Side-chain replacements in a nanobody designed against an archaeal cupin

The target was a cupin type-2 domain-containing protein from Candidatus Bathyarchaeota archaeon.

Target sequence: MEEESMIRVLRTGRESRELLPRDATGGLKVGLTCLAPGENVGAHSTGQNEEVLVVLAGRGLLRADGGEHEISEGCVAYIGPWTEHDVVNTGDGTLAYIYVVAPVGR

Starting nanobody, numbered sequentially along the chain: QVQLQESGGGLVQAGGSLRLSCAASGSTISTLDSGWYRQAPGKEREFVAGINRRGSTSYADSVKGRFTISRDNAKNTVYLQMNSLKPEDTAVYYCAVRKGGVGLQALESGSPINYWGQGTQVTVSS

This is the structural model for those sequences.
Amino acid sequence: MEEESMIRVLRTGRESRELLPRDATGGLKVGLTCLAPGENVGAHSTGQNEEVLVVLAGRGLLRADGGEHEISEGCVAYIGPWTEHDVVNTGDGTLAYIYVVAPVGR
Amino acid sequence: QVQLQESGGGLVQAGGSLRLSCAASGSTISTLDSGWYRQAPGKEREFVAGINRRGSTSYADSVKGRFTISRDNAKNTVYLQMNSLKPEDTAVYYCAVRKGGVGLQALESGSPINYWGQGTQVTVSS
């Protein structure tokens, strides 16, 4: 069994994956999403969580609650609880972003 | 219109195995997110396992290591292999599909589900 460390440094890589699963933290879930041109994550809800996206490369649309928000490298997007959303790569290269998900309601 | 038909449910002793099948018509499931959900009496329907069009899978913590989702594109069918069954796994199991995408986040928390099957009962006796 590997030792859990209080400080962990990870390199994101180039493929979608979960970087820090919730059971390996105090409540955060962190992952990388990489979309090829025209791909989407798939509509899903934050549920009892809030979420932050940090765009590392590329550009796309964050679709939520009947609206669309352009996102691109350097953007930070906040998505509140119980918000259905999707992310679509509208660029011609890879759209890569980090997502950080945390439960709300202490 | 998409139709989903589950089969393979039944009564089994604890520790046993079952394989559920979900035959789809009216859509090509290799282009969708497919999943299994379950609902025990008096409880909310809960996610069990999902598979997206890239073949990536996700599982509820309560079934990891015991259940395996798979898909046969030629048969347009999704499977759930359930091993080491426990009485707590007793529920009606539903096949579900949605438009989905290729993201991991959409498999467990994806909403809305576009189509549900009618369900198949799984009962695990002690």

Every structure and binding effect here was computed, not measured.

The first candidate carried A106V, and owing to this replacement the predicted complex weakened greatly against the starting design, the initial baseline. A106, in the binder's CDR3 loop, had rested against target G42, whereas the variant could not be placed reliably. Glycine allows a close approach, which may have left no room for a branched valine.

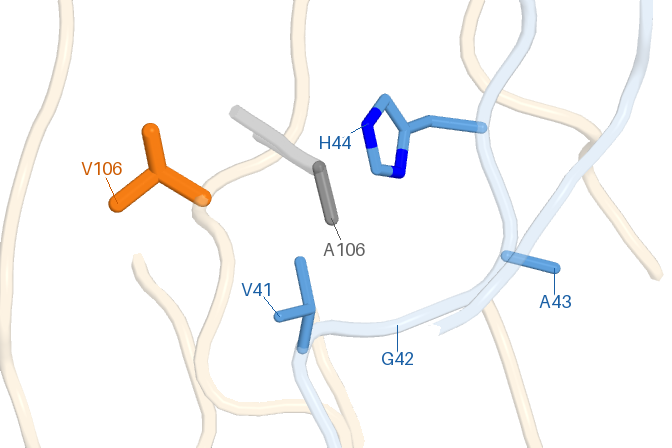
A106V laid onto the baseline pose near target V41, G42, A43 and H44, with the old side chain gray, the new one orange and target residues blue. In every panel, a dashed line is a polar contact in that particular model; some don't hold up in repeat predictions, and the text doesn't count them.

If S58D+Q105E went ahead, the baseline was expected to remain by far the better binder. S58 in CDR2 had no consistent target contact, but Q105 in CDR3 had lain against target H44 and Y99 and hydrogen-bonded to E51. No dependable arrangement emerged for the variant, so neither new acid could be blamed individually.

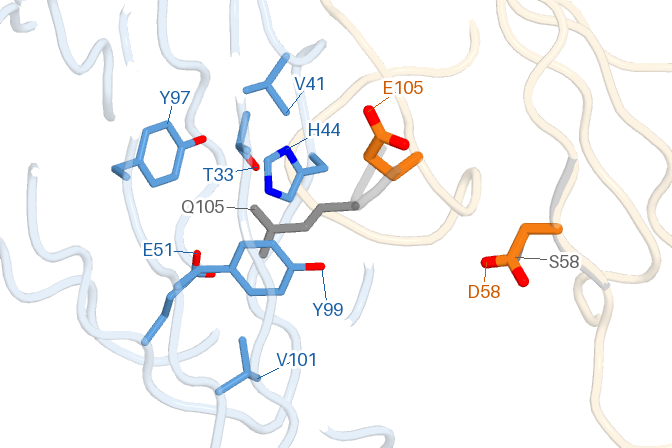
S58D+Q105E laid onto the baseline pose, with target H44, E51 and Y99.

For the R54W candidate, predicted affinity declined sharply. R54 in CDR2 had formed a salt bridge with target E39. Tryptophan is bulky and uncharged and cannot make that pairing, which may be why the binder's position became uncertain.

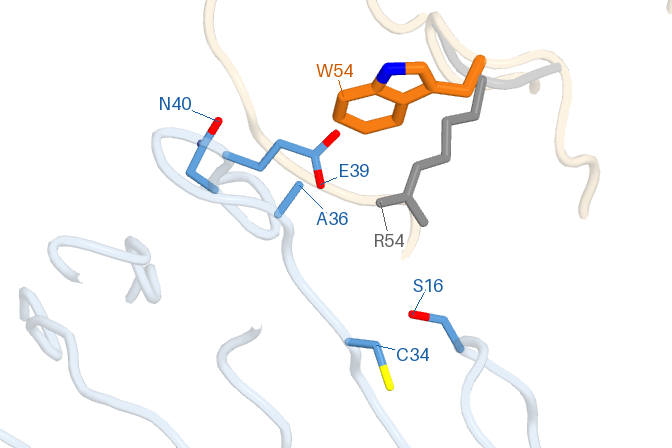
R54W laid onto the baseline pose near target C34, E39 and N40.

Owing to G101N, the modelled complex became much weaker. G101 in CDR3 had only grazed target N40, V41 and G42, too little to explain why the variant found no convincing fit. The loop may have needed glycine's small size or backbone freedom.

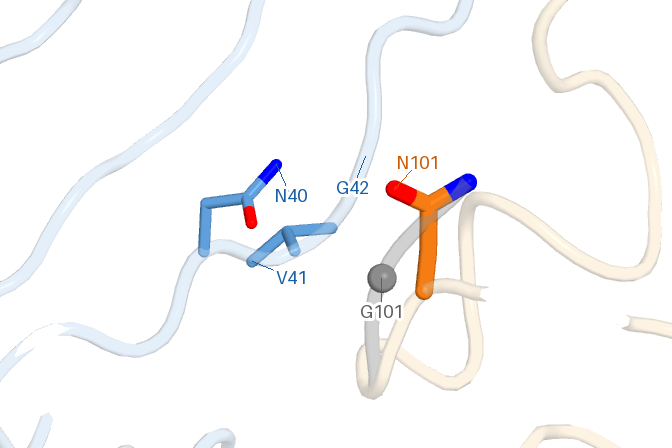
G101N beside target N40, V41 and G42.

If Q105K were adopted, predicted binding would fall far short of the baseline. Lysine might seem a natural partner for target E51, yet no reliable complex formed. Glutamine's flat amide probably suited the space beside target H44 and Y99 better than a longer, positive side chain.

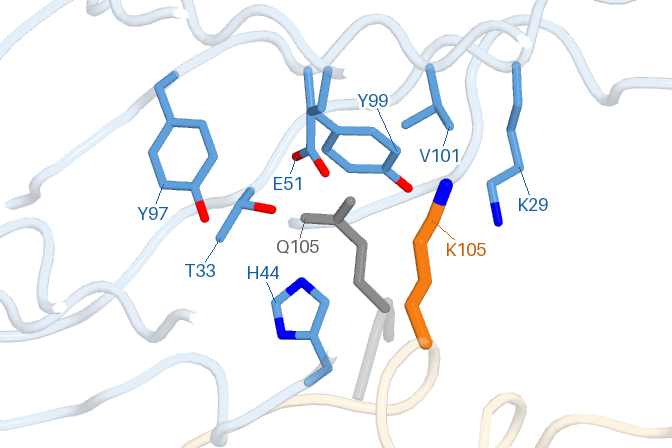
Q105K laid onto the baseline pose among target K29, H44, E51 and Y99.

For the R53N candidate, computed affinity dropped steeply. R53 in CDR2 had hydrogen-bonded to target N40. Asparagine can also make hydrogen bonds but may have lacked the reach, although the variant's placement was too doubtful to tell.

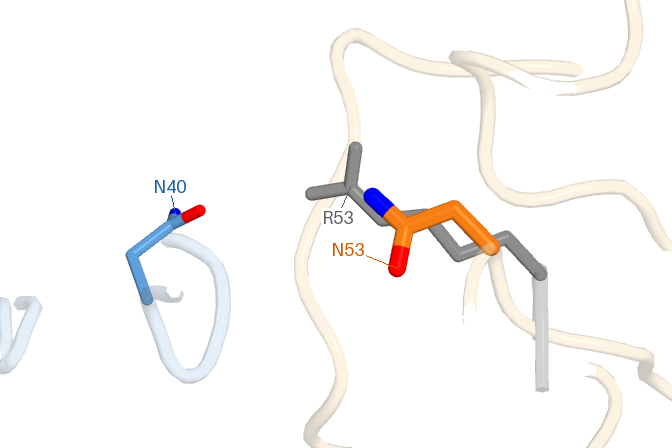
R53N beside target N40.

Owing to G103N, the predicted complex weakened severely and lost any clear orientation. G103 in CDR3 had made a backbone-to-backbone hydrogen bond with target V41. Such pairing draws the chains close, so an added side chain plausibly crowded the target or bent the loop.

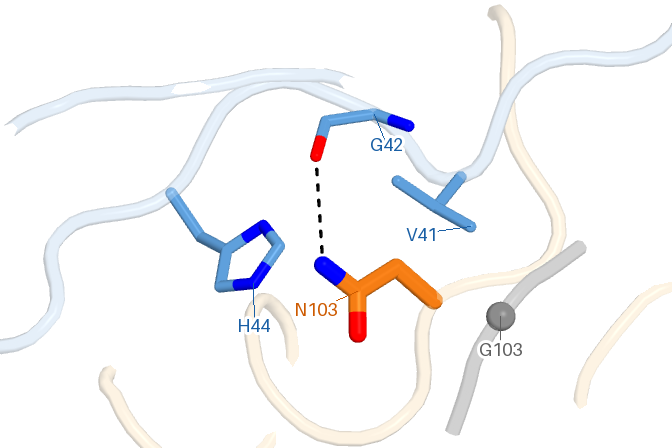
G103N near target V41, G42 and H44.

If P112N went ahead, the baseline was predicted to be outperformed, and so this candidate took its place. P112 in CDR3 had merely brushed target E84. Asparagine, which unlike proline can donate hydrogen bonds, bonded to target E84 and the backbone of A43, a likely source of the gain. Elsewhere, binder R53 lost its bond to target N40. Framework residue D61 now met target D23 and bonded to its backbone, while nearing the like charge of target E18.

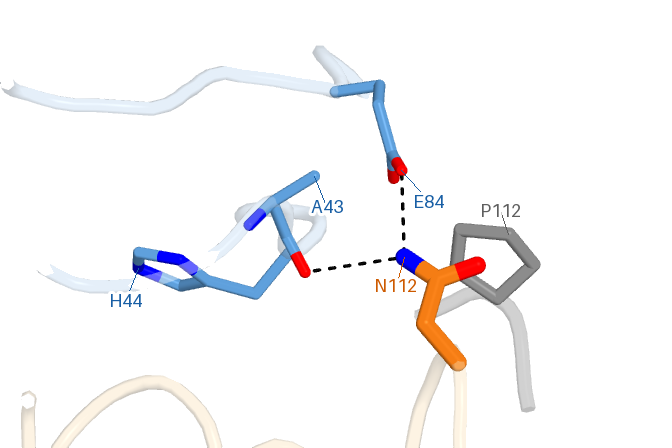
P112N with target A43, H44 and E84.

For the V102N+Q105K+A106S candidate, predicted affinity declined heavily. In the baseline, binder V102 lay against target E39 and paired backbones with N40, while binder A106 nestled against target V41, G42 and H44. The variant, which had no trustworthy placement, made both positions polar. It also repeated the damaging Q105K, so their share of the loss was unknown.

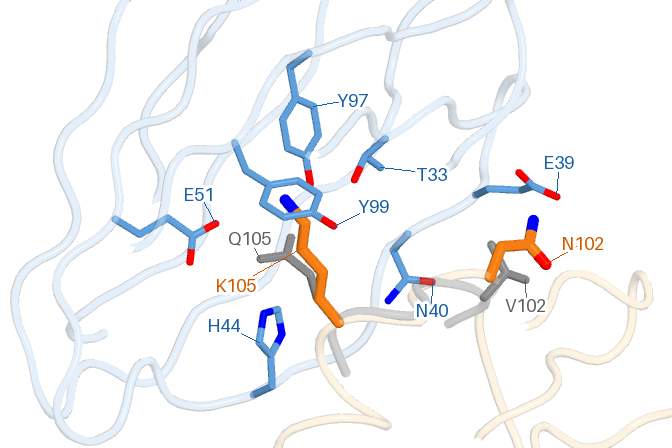
V102N and Q105K laid onto the baseline pose, with target E39, N40, H44, E51 and Y99.

Owing to S109T, the computed complex weakened. Serine and threonine both sat against target H44 from this CDR3 position, so the contacts did not explain the loss.

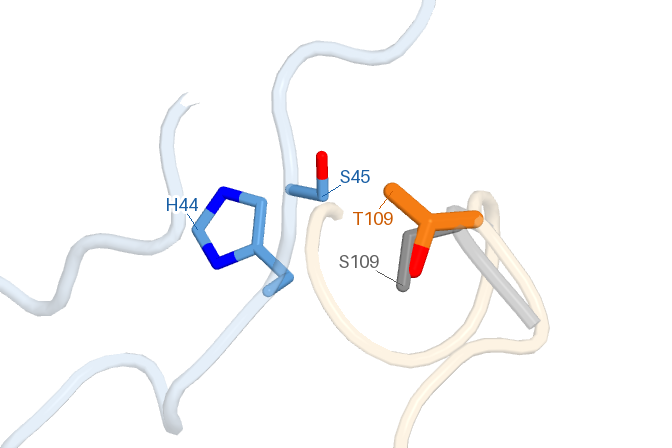
S109T beside target H44 and S45.

If Q105A were made, the baseline was expected to stay much the stronger binder. A methyl group could hardly reproduce glutamine's packing against target H44 and Y99, and could not hydrogen-bond to E51. The variant had no well-defined binding mode, suggesting that position 105 served as an anchor.

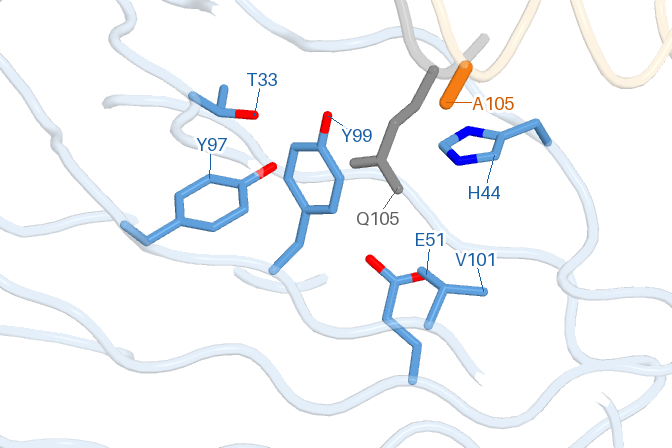
Q105A among target T33, H44, E51 and Y99.

For the R54Q candidate, modelled affinity declined. Glutamine still reached target E39, but a hydrogen bond replaced the salt bridge. Together with R54W, this suggested that a polar partner preserved part of the interaction and a positive one served best.

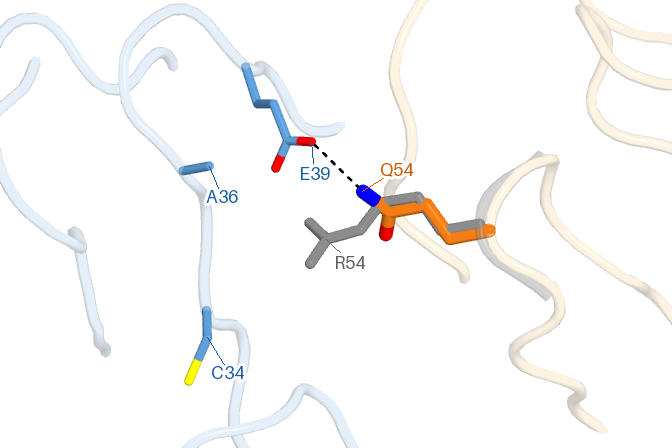
R54Q near target C34, A36 and E39.

Owing to S109N, the predicted complex weakened drastically. Binder S109 had leaned on target H44, but with asparagine the nanobody could not be positioned with confidence. The larger amide may have fitted poorly beside the histidine ring.

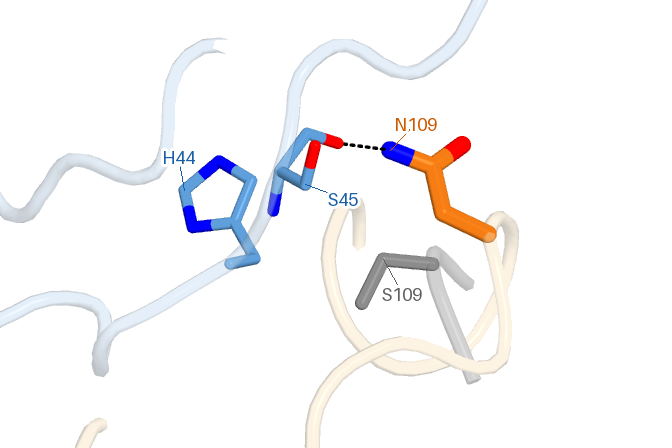
S109N beside target H44 and S45.

If S109A went ahead, the baseline was predicted to remain the better binder. Alanine only skimmed target H44. Binder D61, R98 and N112 lost hydrogen bonds to target D23, A43 and E84, respectively. New bonds from binder S56 and S111 to the target backbone at S16 and A43 apparently did not compensate.

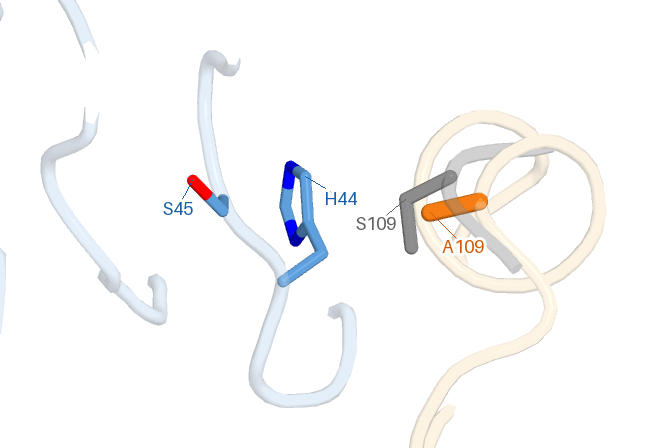
S109A beside target H44 and S45.

For the G100N+S109T candidate, predicted affinity improved, and both replacements joined P112N in the baseline. G100 in CDR3 had made only glancing contact with target V41 and G42, whereas asparagine hydrogen-bonded to target N40. Binder T109 stayed against target H44, and binder N112 lost its bond to target E84. Because S109T alone had hurt, G100N probably supplied the benefit.

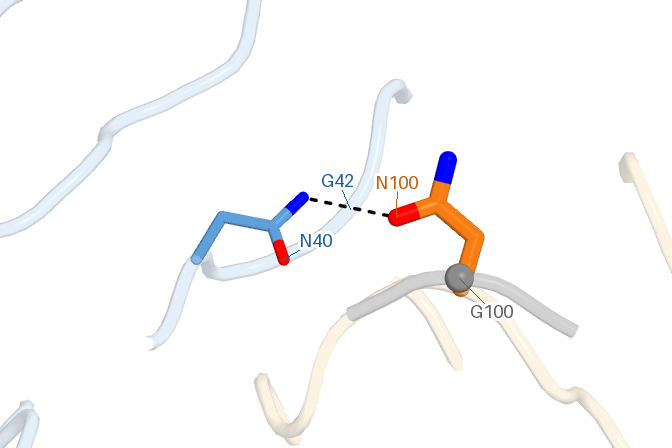
G100N with target N40 and G42.

Owing to D33S+R98K+Q105E, the modelled complex strengthened, and this candidate became the baseline. Position 33 in CDR1 had no lasting target contact before or after. K98 in CDR3 kept arginine's packing against target G42 and its bond to the A43 backbone. Binder E105 remained against target Y99 but exchanged H44 and E51 for contact with V41 and a hydrogen bond to T33.

Nearby, binder S111 gained a bond to the backbone of target S45, and binder N112 traded its bond to target A43 for packing. Binder A106 left target V41 and G42, while binder E108 approached the like-charged target E18. No single replacement could take the credit. Q105E had fared badly alongside S58D in the starting design, so its value may have depended on the surrounding sequence.

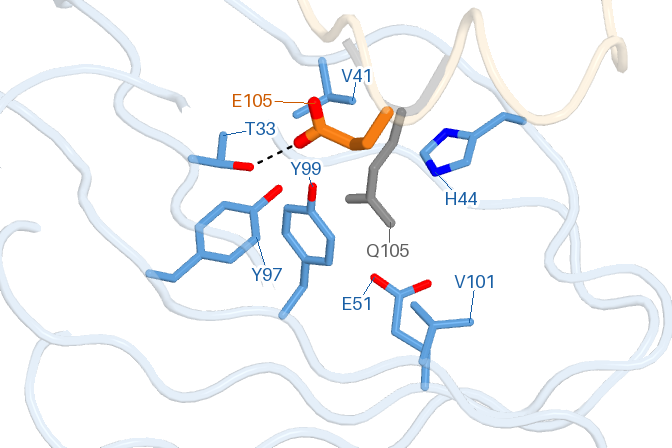
Q105E among target T33, V41, H44, E51 and Y99.

If N100Q+G103I+T109S were adopted, the baseline was expected to bind far better. The replaced residues had engaged target N40, V41 and H44, respectively, and the variant settled into no credible arrangement. Given G103N, bulk at binder position 103 was a likely culprit, though it was not isolated here.

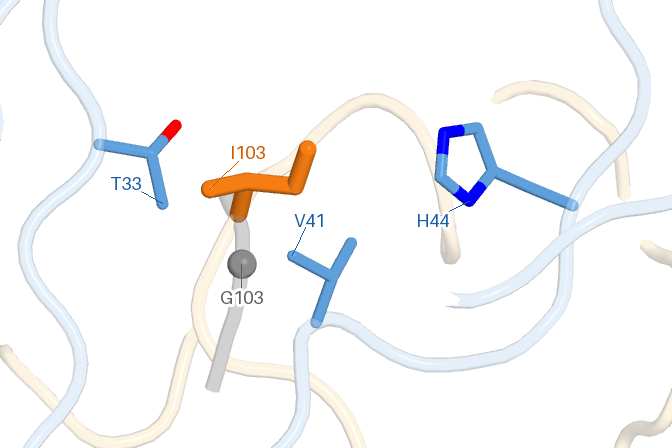
G103I near target T33, V41 and H44.

For the K98R+E105D candidate, computed affinity fell greatly. Arginine kept lysine's contacts with target G42 and A43. The shorter aspartate lost target T33 and V41, gained a salt bridge with K29 and a hydrogen bond to Y99, and sat close to the negative E51. Binder S111 also lost its bond to target S45. Poor reach and repulsion may have outweighed the gains, though the two replacements were not separated.

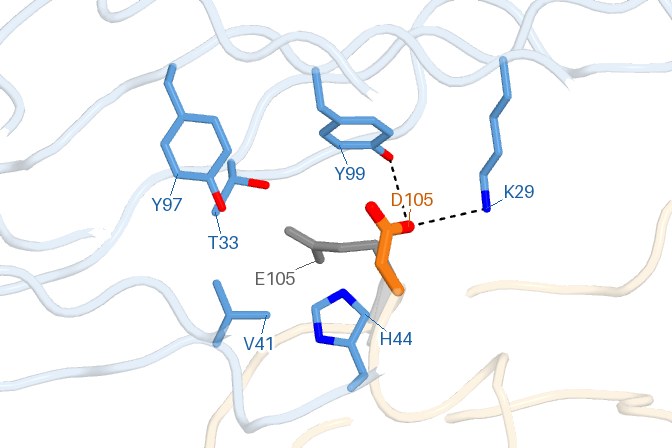
E105D among target K29, T33, V41 and Y99.

Owing to K98W, the predicted complex became far weaker. Tryptophan held no stable target contact, giving up lysine's packing against target G42 and its bond to the A43 backbone. Other contacts shifted, with binder L104 meeting target R17 and binder D61 leaving target D23. This stretch of target backbone seemed to suit a slender, flexible hydrogen-bond donor.

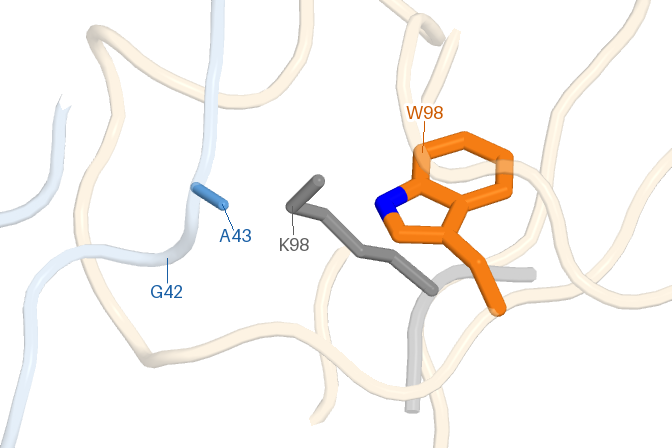
K98W beside target G42 and A43.

The best design overall carried D33S+R98K+G100N+Q105E+S109T+P112N. It was predicted to bind far better than the start, with moderate confidence in its modelled interface.

Final sequence: QVQLQESGGGLVQAGGSLRLSCAASGSTISTLSSGWYRQAPGKEREFVAGINRRGSTSYADSVKGRFTISRDNAKNTVYLQMNSLKPEDTAVYYCAVKKNGVGLEALETGSNINYWGQGTQVTVSS

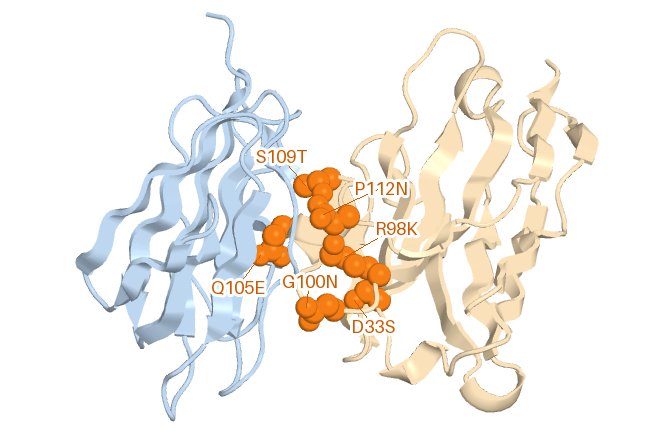
The whole final complex, with the target pale blue, the binder pale orange and side chains that differ from the start as orange spheres.

The predictions favored a binder whose CDR3 ran closely along target residues E39 to S45. Binder V102 and G103 supplied backbone pairing, and small residues were preferred nearby: glycine at 101 and 103, and alanine at 106. Around that core, the favored binder side chains were hydrogen-bond donors: asparagine at 100 for target N40, asparagine at 112 for target E84 and A43, and lysine or arginine at 98 for the target A43 backbone. In CDR2, the preference was for arginine at 54, opposite target E39, and for arginine over asparagine at 53.

Binder position 105 did best with a polar side chain of glutamine's length against target Y99, with glutamate succeeding only in combination. At binder position 109, beside target H44, the predictions favored a small hydroxyl-bearing residue, with serine ahead of threonine when compared alone. They argued against enlarging binder positions 101, 103 or 106, removing the charge at 54, or placing tryptophan at 98, asparagine or alanine at 109, or lysine, alanine and probably aspartate at 105.